A nanobody against a Klebsiella FimD/PapC C-terminal domain-containing protein

Target sequence: MKISYQARQGYPLLITVTGAAHPLPFGTEVHDASGRTVGYVGQGGQIYARVEQVRGVLTVRAGEQSCRLAYVLSNGQAETLEQLSLRCE

Starting nanobody, numbered sequentially along the chain: QVQLVESGGGLVQAGASLRLSCAASGSIYSYPTKRLGWYRQAPGKQRELVAAIFSIVNKANYADSVKGRFTISRDRAKNMVYLQMNSLKPEDTAVYYCNFWGFGGSGSEHSWGQGTQVTVSS

Predicted starting complex, target first:
Amino acid sequence: MKISYQARQGYPLLITVTGAAHPLPFGTEVHDASGRTVGYVGQGGQIYARVEQVRGVLTVRAGEQSCRLAYVLSNGQAETLEQLSLRCE
Amino acid sequence: QVQLVESGGGLVQAGASLRLSCAASGSIYSYPTKRLGWYRQAPGKQRELVAAIFSIVNKANYADSVKGRFTISRDRAKNMVYLQMNSLKPEDTAVYYCNFWGFGGSGSEHSWGQGTQVTVSS
């Protein structure tokens, strides 16, 4: 049973990034389409994030490098970690 | 609002250990997803993320410069976050900041502690 104090449910994500020209730096912010911070780049260049829609776009900016990650959740079960492999575009 | 108070900094010799503590209070549980972590900033350098725990996976992540020497941990019952720093080097000298990012709902919160000085002499 989940105990929640939030008005909205979300989808936590663990994202393996492919196709980046350079490894994404540890600690870099990840933003959603509205510009809100929704995650960060963790160890090994993986992205930890929480989104509120079953599809969307995430953006990571690291100096000159910019990475657009389009996602569609396969399970779409709220508050259940979903692991994705997304191409940096 | 989340408040963070660090303690445990000090002056030590190279090779020594220190344990930093961060007491967290306030609306921590208002965020279903959170990252708790430690940043550091040496004089004249940019603040850098040192270690973090992403709450939903409860997994620690470390900067390459501290892997194998530093361990982040959390005591949820006491709302404490710790950074065990072993095999300290002069380059670890910095102000260490506890950091909270809460995510969820219609917003997010990014909170910082006041910092605690760690000085490692050679």

All structures and binding outcomes here are computed predictions, and none has been measured at the bench.

Step 1. The binder mutations are I56→V + G105→Y. In the starting design, our reference, I56 of CDR2 rests against target P12, and the backbone of G105 in CDR3 hydrogen-bonds to target R36 and E52. For this variant, predicted affinity declines. No reliable pose emerges. Valine may fall short of P12, or tyrosine may disturb a backbone shape that glycine allows.

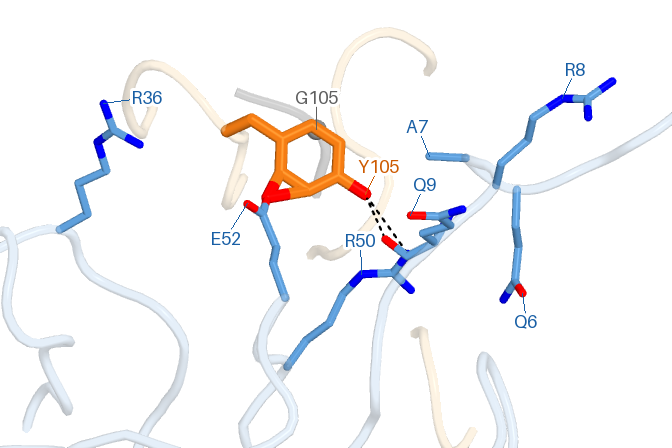
G105→Y near target R36, R50 and E52, with the old side chain gray, the new one orange and target residues blue. In every panel, a dashed line is a polar contact in that particular model; the description keeps to bonds found in a majority of the models.

Step 2. T33→N + K59→N. T33 in CDR1 lies against target R50 and hydrogen-bonds to it, while K59 in CDR2 grazes target Q46 and Y48. With these mutations, the complex is predicted to form far less readily. Its geometry is uncertain. Asparagine can hydrogen-bond too, but may lack the shape to replace threonine beside R50.

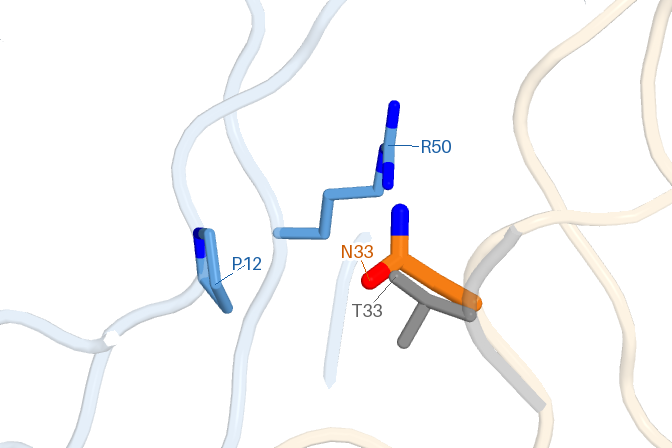
T33→N beside target P12 and R50, with the variant laid onto the reference pose.

Step 3. V57→I + N61→S, both in CDR2. V57 contacts target Y48 and L81. N61 sits against target F26, Q43 and Y48, hydrogen-bonding to Y48 and the Q43 backbone. The computed outcome is essentially no change, and the reference stays. I57 keeps the same partners, while S61 still meets F26 and Q43 but loses Y48 and the hydrogen bonds. Those bonds may be dispensable, unless the larger isoleucine compensates.

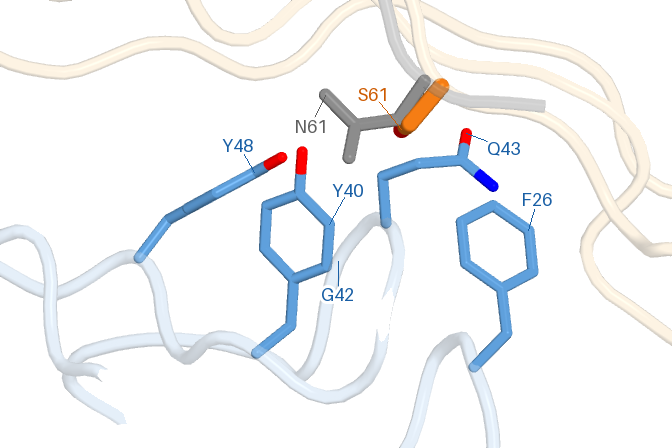
N61→S among target F26, Q43 and Y48.

Step 4. R35→V + F54→L + F103→Y. R35 in CDR1 leans on target Y40, F54 in CDR2 on target Y40, Y48 and A49, and F103 in CDR3 on target V38. Predicted affinity falls sharply for this variant. The binder finds no dependable placement. Shortening R35 and removing the F54 ring plausibly strips cover from Y40, though the hydroxyl added at 103 could also matter.

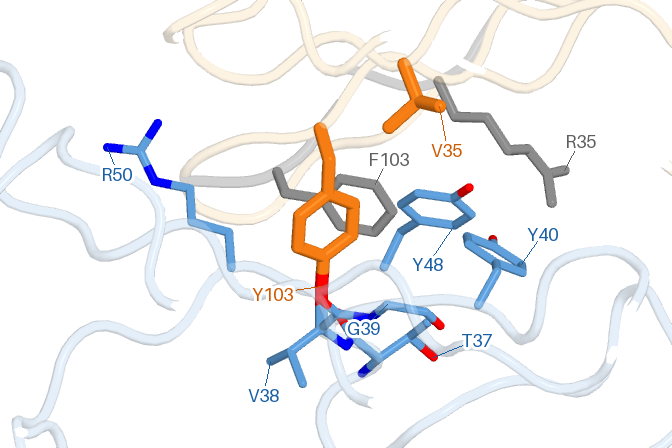
F103→Y and R35→V near target V38, Y40 and R50.

Step 5. Y29→M + F54→V. Binder Y29 in CDR1 has no lasting target contact, whereas F54 lies against target Y40 and Y48. After these mutations, the complex is expected to form much less readily. The pose is unresolved. Suspicion falls on position 54, since valine cannot match a ring's broad contact with the tyrosines, but Y29 might help shape its own loop.

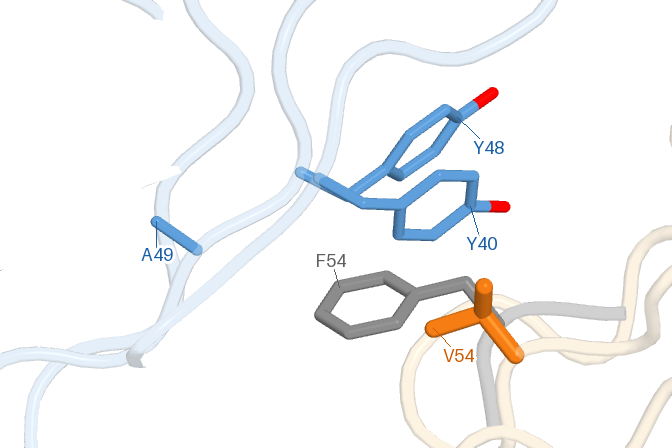
F54→V facing target Y40, Y48 and A49.

Step 6. T33→D + I56→A. T33 hydrogen-bonds to target R50, and I56 covers target P12. The predicted result is a decline in binding. No trustworthy pose shows whether aspartate reaches the arginine. Any attraction between their charges may be outweighed by the loss of threonine's fit or isoleucine's nonpolar bulk.

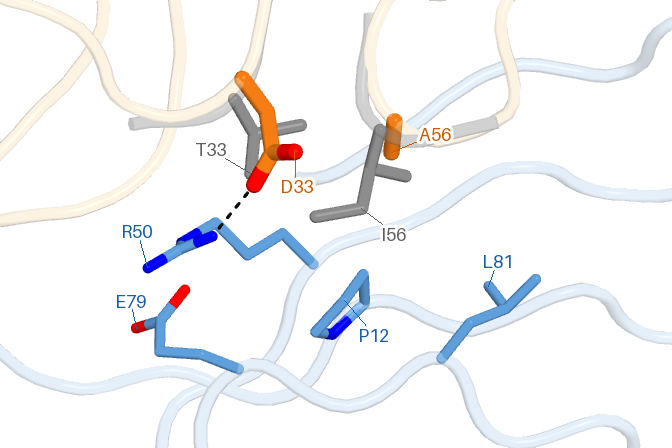
T33→D and I56→A near target P12, R50 and L81.

Step 7. A60→I + F103→W. A60 in CDR2 only brushes target Q43, and F103 rests on target V38. For this pair, modelled affinity drops. The binding mode is uncertain. Both side chains grow, so crowding at either site is a reasonable guess.

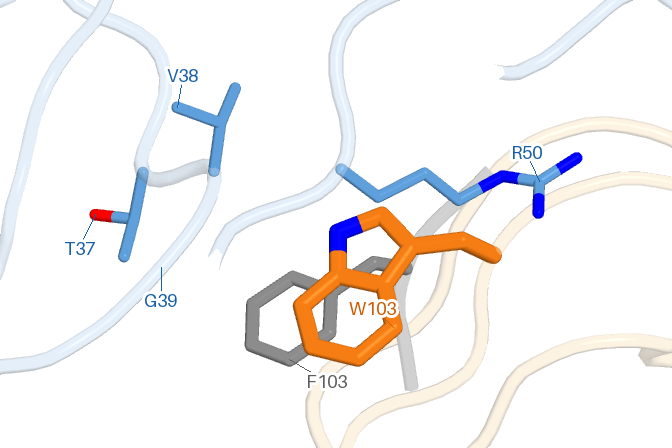
F103→W near target V38 and R50.

Step 8. N61→P + G105→E + G107→I. N61 hydrogen-bonds to target Q43 and Y48, the G105 backbone bonds to target R36 and E52, and G107 in CDR3 skims R36. This binder is predicted to form its complex far less readily. It has no convincing pose. Proline removes a backbone NH and restricts the chain, and replacing the glycines limits CDR3, so distorted loops may be responsible.

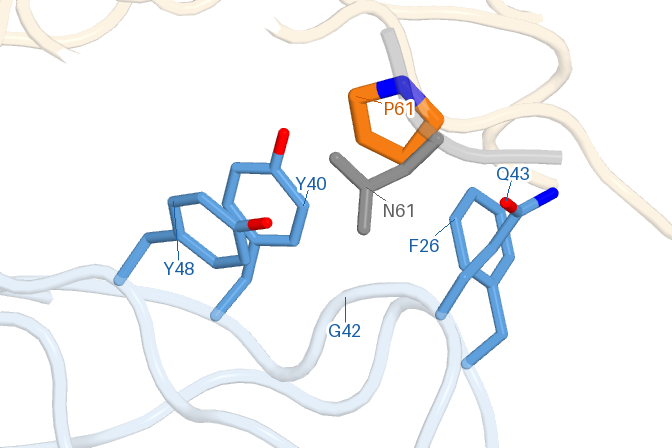
N61→P beside target F26, Q43 and Y48.

Step 9. K34→E + R35→M + S55→A. K34 in CDR1 and S55 in CDR2 make no persistent target contact, and R35 lies on target Y40. The computed outcome is an improvement, and this variant becomes the reference. E34 forms a salt bridge with target R50, M35 keeps the Y40 contact, and A55 stays off the target. The pose shifts: F54 gains target G42, W101 in CDR3 gains target V38, and F103 gains target E52. Binder P32 and T33 leave R50, and V57 leaves target L81. Trading positive charges for an acid and a neutral chain probably suits this arginine-bearing surface, though no mutation is tested alone.

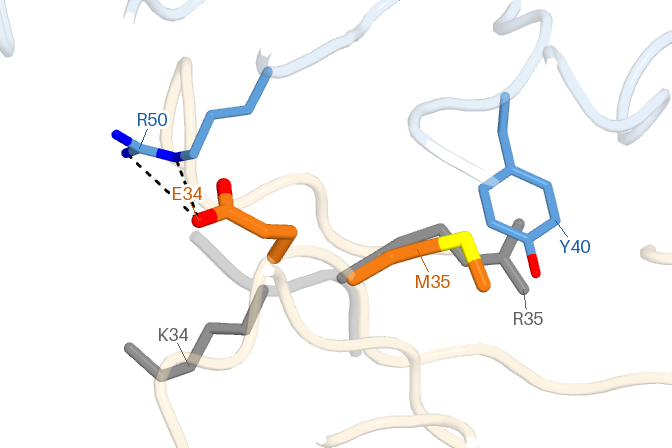
R35→M and K34→E with target Y40 and R50.

Step 10. E34→K + F103→I. E34 pairs with target R50, and F103 now lies against target R50 and E52. Predicted affinity declines for this variant. K34 holds no stable contact, I103 meets target V38 and R50, and T33 returns to R50 as the pose moves. The lost salt bridge is a likely cost, with the missing ring possibly adding to it.

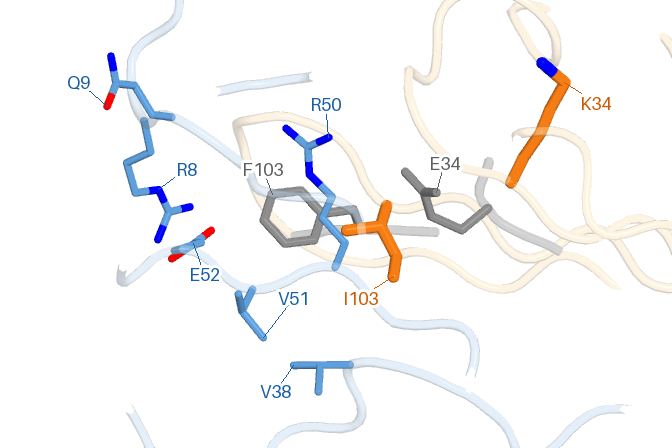
F103→I and E34→K near target V38, R50 and E52.

Step 11. A60→G + W101→Y. A60 lightly touches target Q43. W101 spans target T37, V38, G39 and Y40 and hydrogen-bonds to the T37 backbone. The complex is expected to form about as readily, so the reference is kept. G60 still grazes Q43, and Y101 retains T37 and Y40, hydrogen-bonding to T37. In the shifted pose, F103 trades target R50 and E52 for V38 and G39, and T33 meets R50 while the E34 salt bridge disappears. Tyrosine seems a workable substitute, and the new packing may offset the losses.

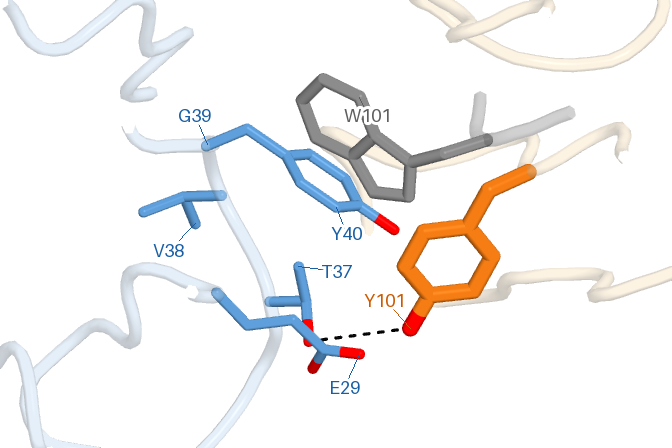
W101→Y over target T37, V38, G39 and Y40.

Step 12. F54→I + N61→R + F103→M. F54 contacts target Y40, G42 and Y48, N61 sits by target F26 and Q43, and F103 by target R50 and E52. The outcome for binding is a large predicted decline. No pose is well supported. Flexible or branched chains may replace the flat rings poorly, and arginine may be too long for position 61.

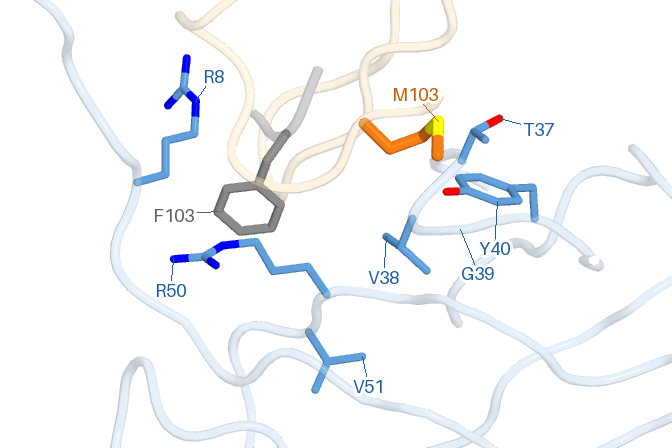
F103→M near target V38, Y40 and R50.

Step 13. F54→S + V57→W + F103→W. F54 and V57 both press on target Y48, and F103 on target R50 and E52. For this variant, computed affinity is much lower. The complex cannot be placed with confidence. Serine presumably leaves the target's tyrosines uncovered, while either tryptophan could be too bulky.

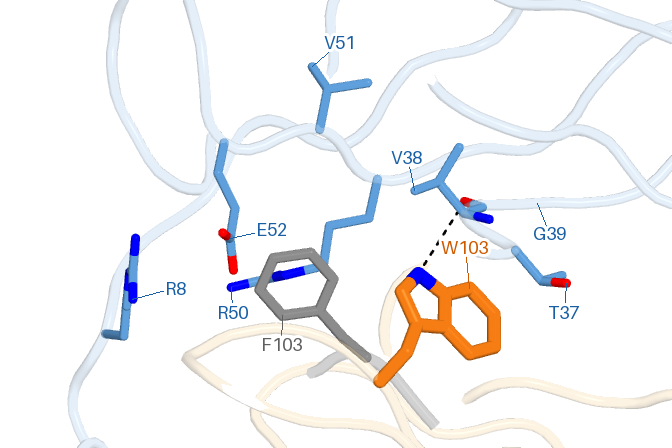
F103→W near target V38, R50 and E52.

Step 14. M35→S + V57→W. M35 rests on target Y40, and V57 on target Y48. With this pair, the complex is predicted to form far less readily. Again the pose is unreliable. Tryptophan at 57 recurs in a large decline, hinting at limited room, but serine at 35 may equally be too short to reach Y40.

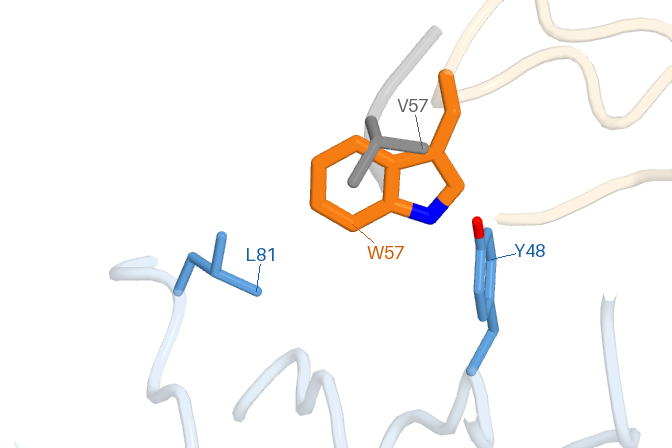
V57→W beside target Y48 and L81.

Step 15. E34→V + G104→D. E34 makes the salt bridge to target R50, and G104 in CDR3 has no regular partner. The modelled result is weaker binding. V34 loses touch with the target, and D104 only skims target R8. The pose moves, bringing H110 of CDR3 onto target Y40 and taking F54 off it. As in step 10, removing E34 accompanies a decline, suggesting that the acid matters and that one at 104 does not replace it.

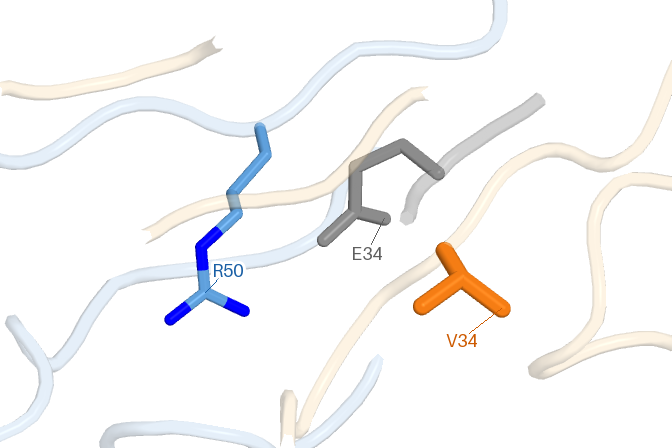
E34→V with target R50.

Step 16. A52→D + F103→G. Binder A52 in CDR2 just reaches target F26, and F103 lies against target R50 and E52. Predicted affinity falls steeply for this variant. No credible pose results. A charge beside the nonpolar F26 ring could be costly, as could deleting the whole side chain at 103.

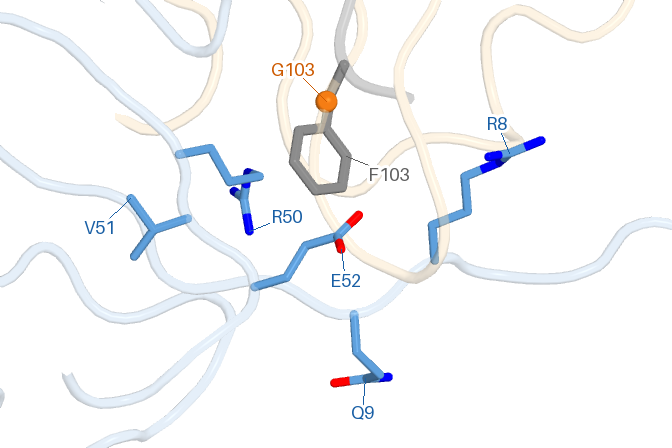
F103→G near target R8, R50 and E52.

Step 17. F54→Y + I56→V + F103→N. F54 contacts target Y40, G42 and Y48, I56 target P12, Y48 and A49, and F103 target R50 and E52. The complex is expected to form much less readily. Y54 keeps the tyrosines but loses G42, V56 retains only P12, and N103 scarcely reaches R50. In the altered pose, V57 leaves Y48 and binder Y31 meets target Y5. Packing thins at each mutated site, which probably explains the loss better than any one mutation.

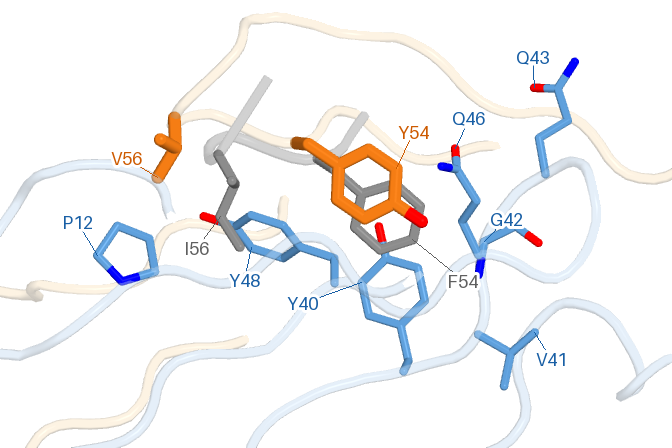
F54→Y and I56→V near target P12, Y40, G42 and Y48.

Step 18. V57→T + A60→G. V57 lies against target Y48, and A60 brushes target Q43. The predicted outcome is better binding, and the variant becomes the reference. T57 and G60 keep those same contacts. The differences appear in CDR3: S108 hydrogen-bonds to the target T37 backbone, H110 settles on target Y40, and F103 exchanges target E52 for V38. Threonine keeps valine's branched shape and glycine frees the backbone, which might ease the fit, but the local contacts do not explain the gain.

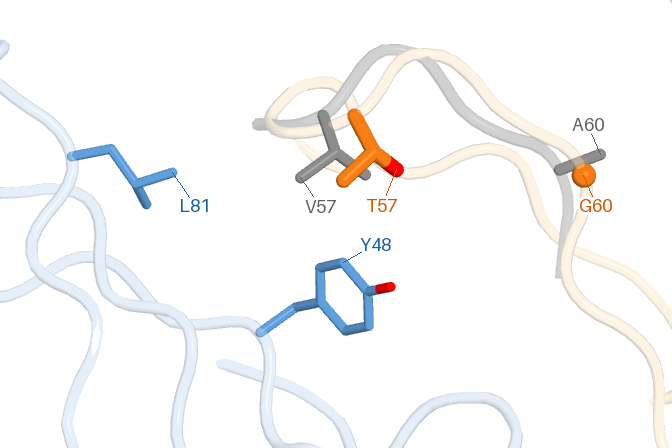
V57→T beside target Y48 and L81.

Step 19. P32→E + G105→R. P32 in CDR1 rests on target A7, and G105 now has no steady partner. For this variant, predicted affinity improves, making it the reference. E32 lightly touches target R8, R105 grazes target Q6, and N61 regains target Y48. Another acid near R8 may help through charge attraction, though such faint contacts leave the cause open.

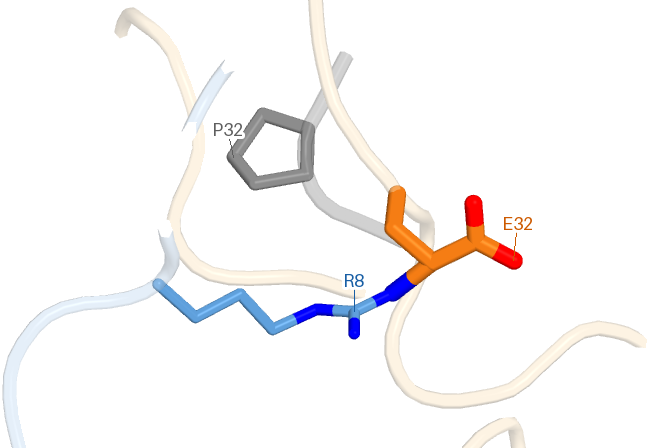
P32→E near target R8, with the previous binder laid onto the new pose.

The step 19 design is the best overall, with a confidently modelled interface and predicted binding far better than the start. It carries P32→E + K34→E + R35→M + S55→A + V57→T + A60→G + G105→R.

Final sequence: QVQLVESGGGLVQAGASLRLSCAASGSIYSYETEMLGWYRQAPGKQRELVAAIFAITNKGNYADSVKGRFTISRDRAKNMVYLQMNSLKPEDTAVYYCNFWGFGRSGSEHSWGQGTQVTVSS

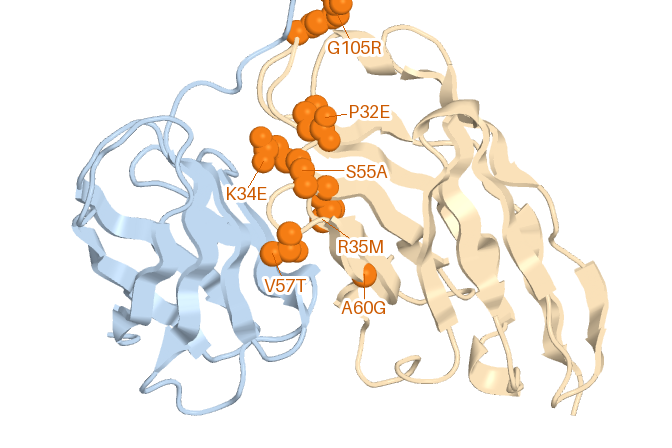
The final complex, with the target pale blue, the binder pale orange and side chains that differ from the start as orange spheres.

The predictions favor a binder that covers the target's exposed strands with aromatic and nonpolar side chains and offers an acid to its arginines. In the final model, binder E34 forms salt bridges with target R8 and R50, and the T33 backbone hydrogen-bonds to R8. Target Y40 is covered by binder M35, F54, W101 and H110, and target Y48 by F54, I56, T57 and N61. I56 also reaches target P12 and L81, while F103 lies against target R36, V38 and R50. Framework L49 and A63 join N61 at target F26. Binder N61 and Y62 hydrogen-bond to target Q43, and S108 to the target T37 backbone.

The favored side chains are glutamate at 34, a long one such as methionine at 35, phenylalanine at 54 and 103, isoleucine at 56, a compact branched residue at 57, a small polar one at 61, and tryptophan or tyrosine at 101. The predictions argue against removing the acid at 34, shortening 35 or 56, replacing either phenylalanine, or placing tryptophan at 57 or proline or arginine at 61. Because mutations always come in groups, each of these preferences remains an inference.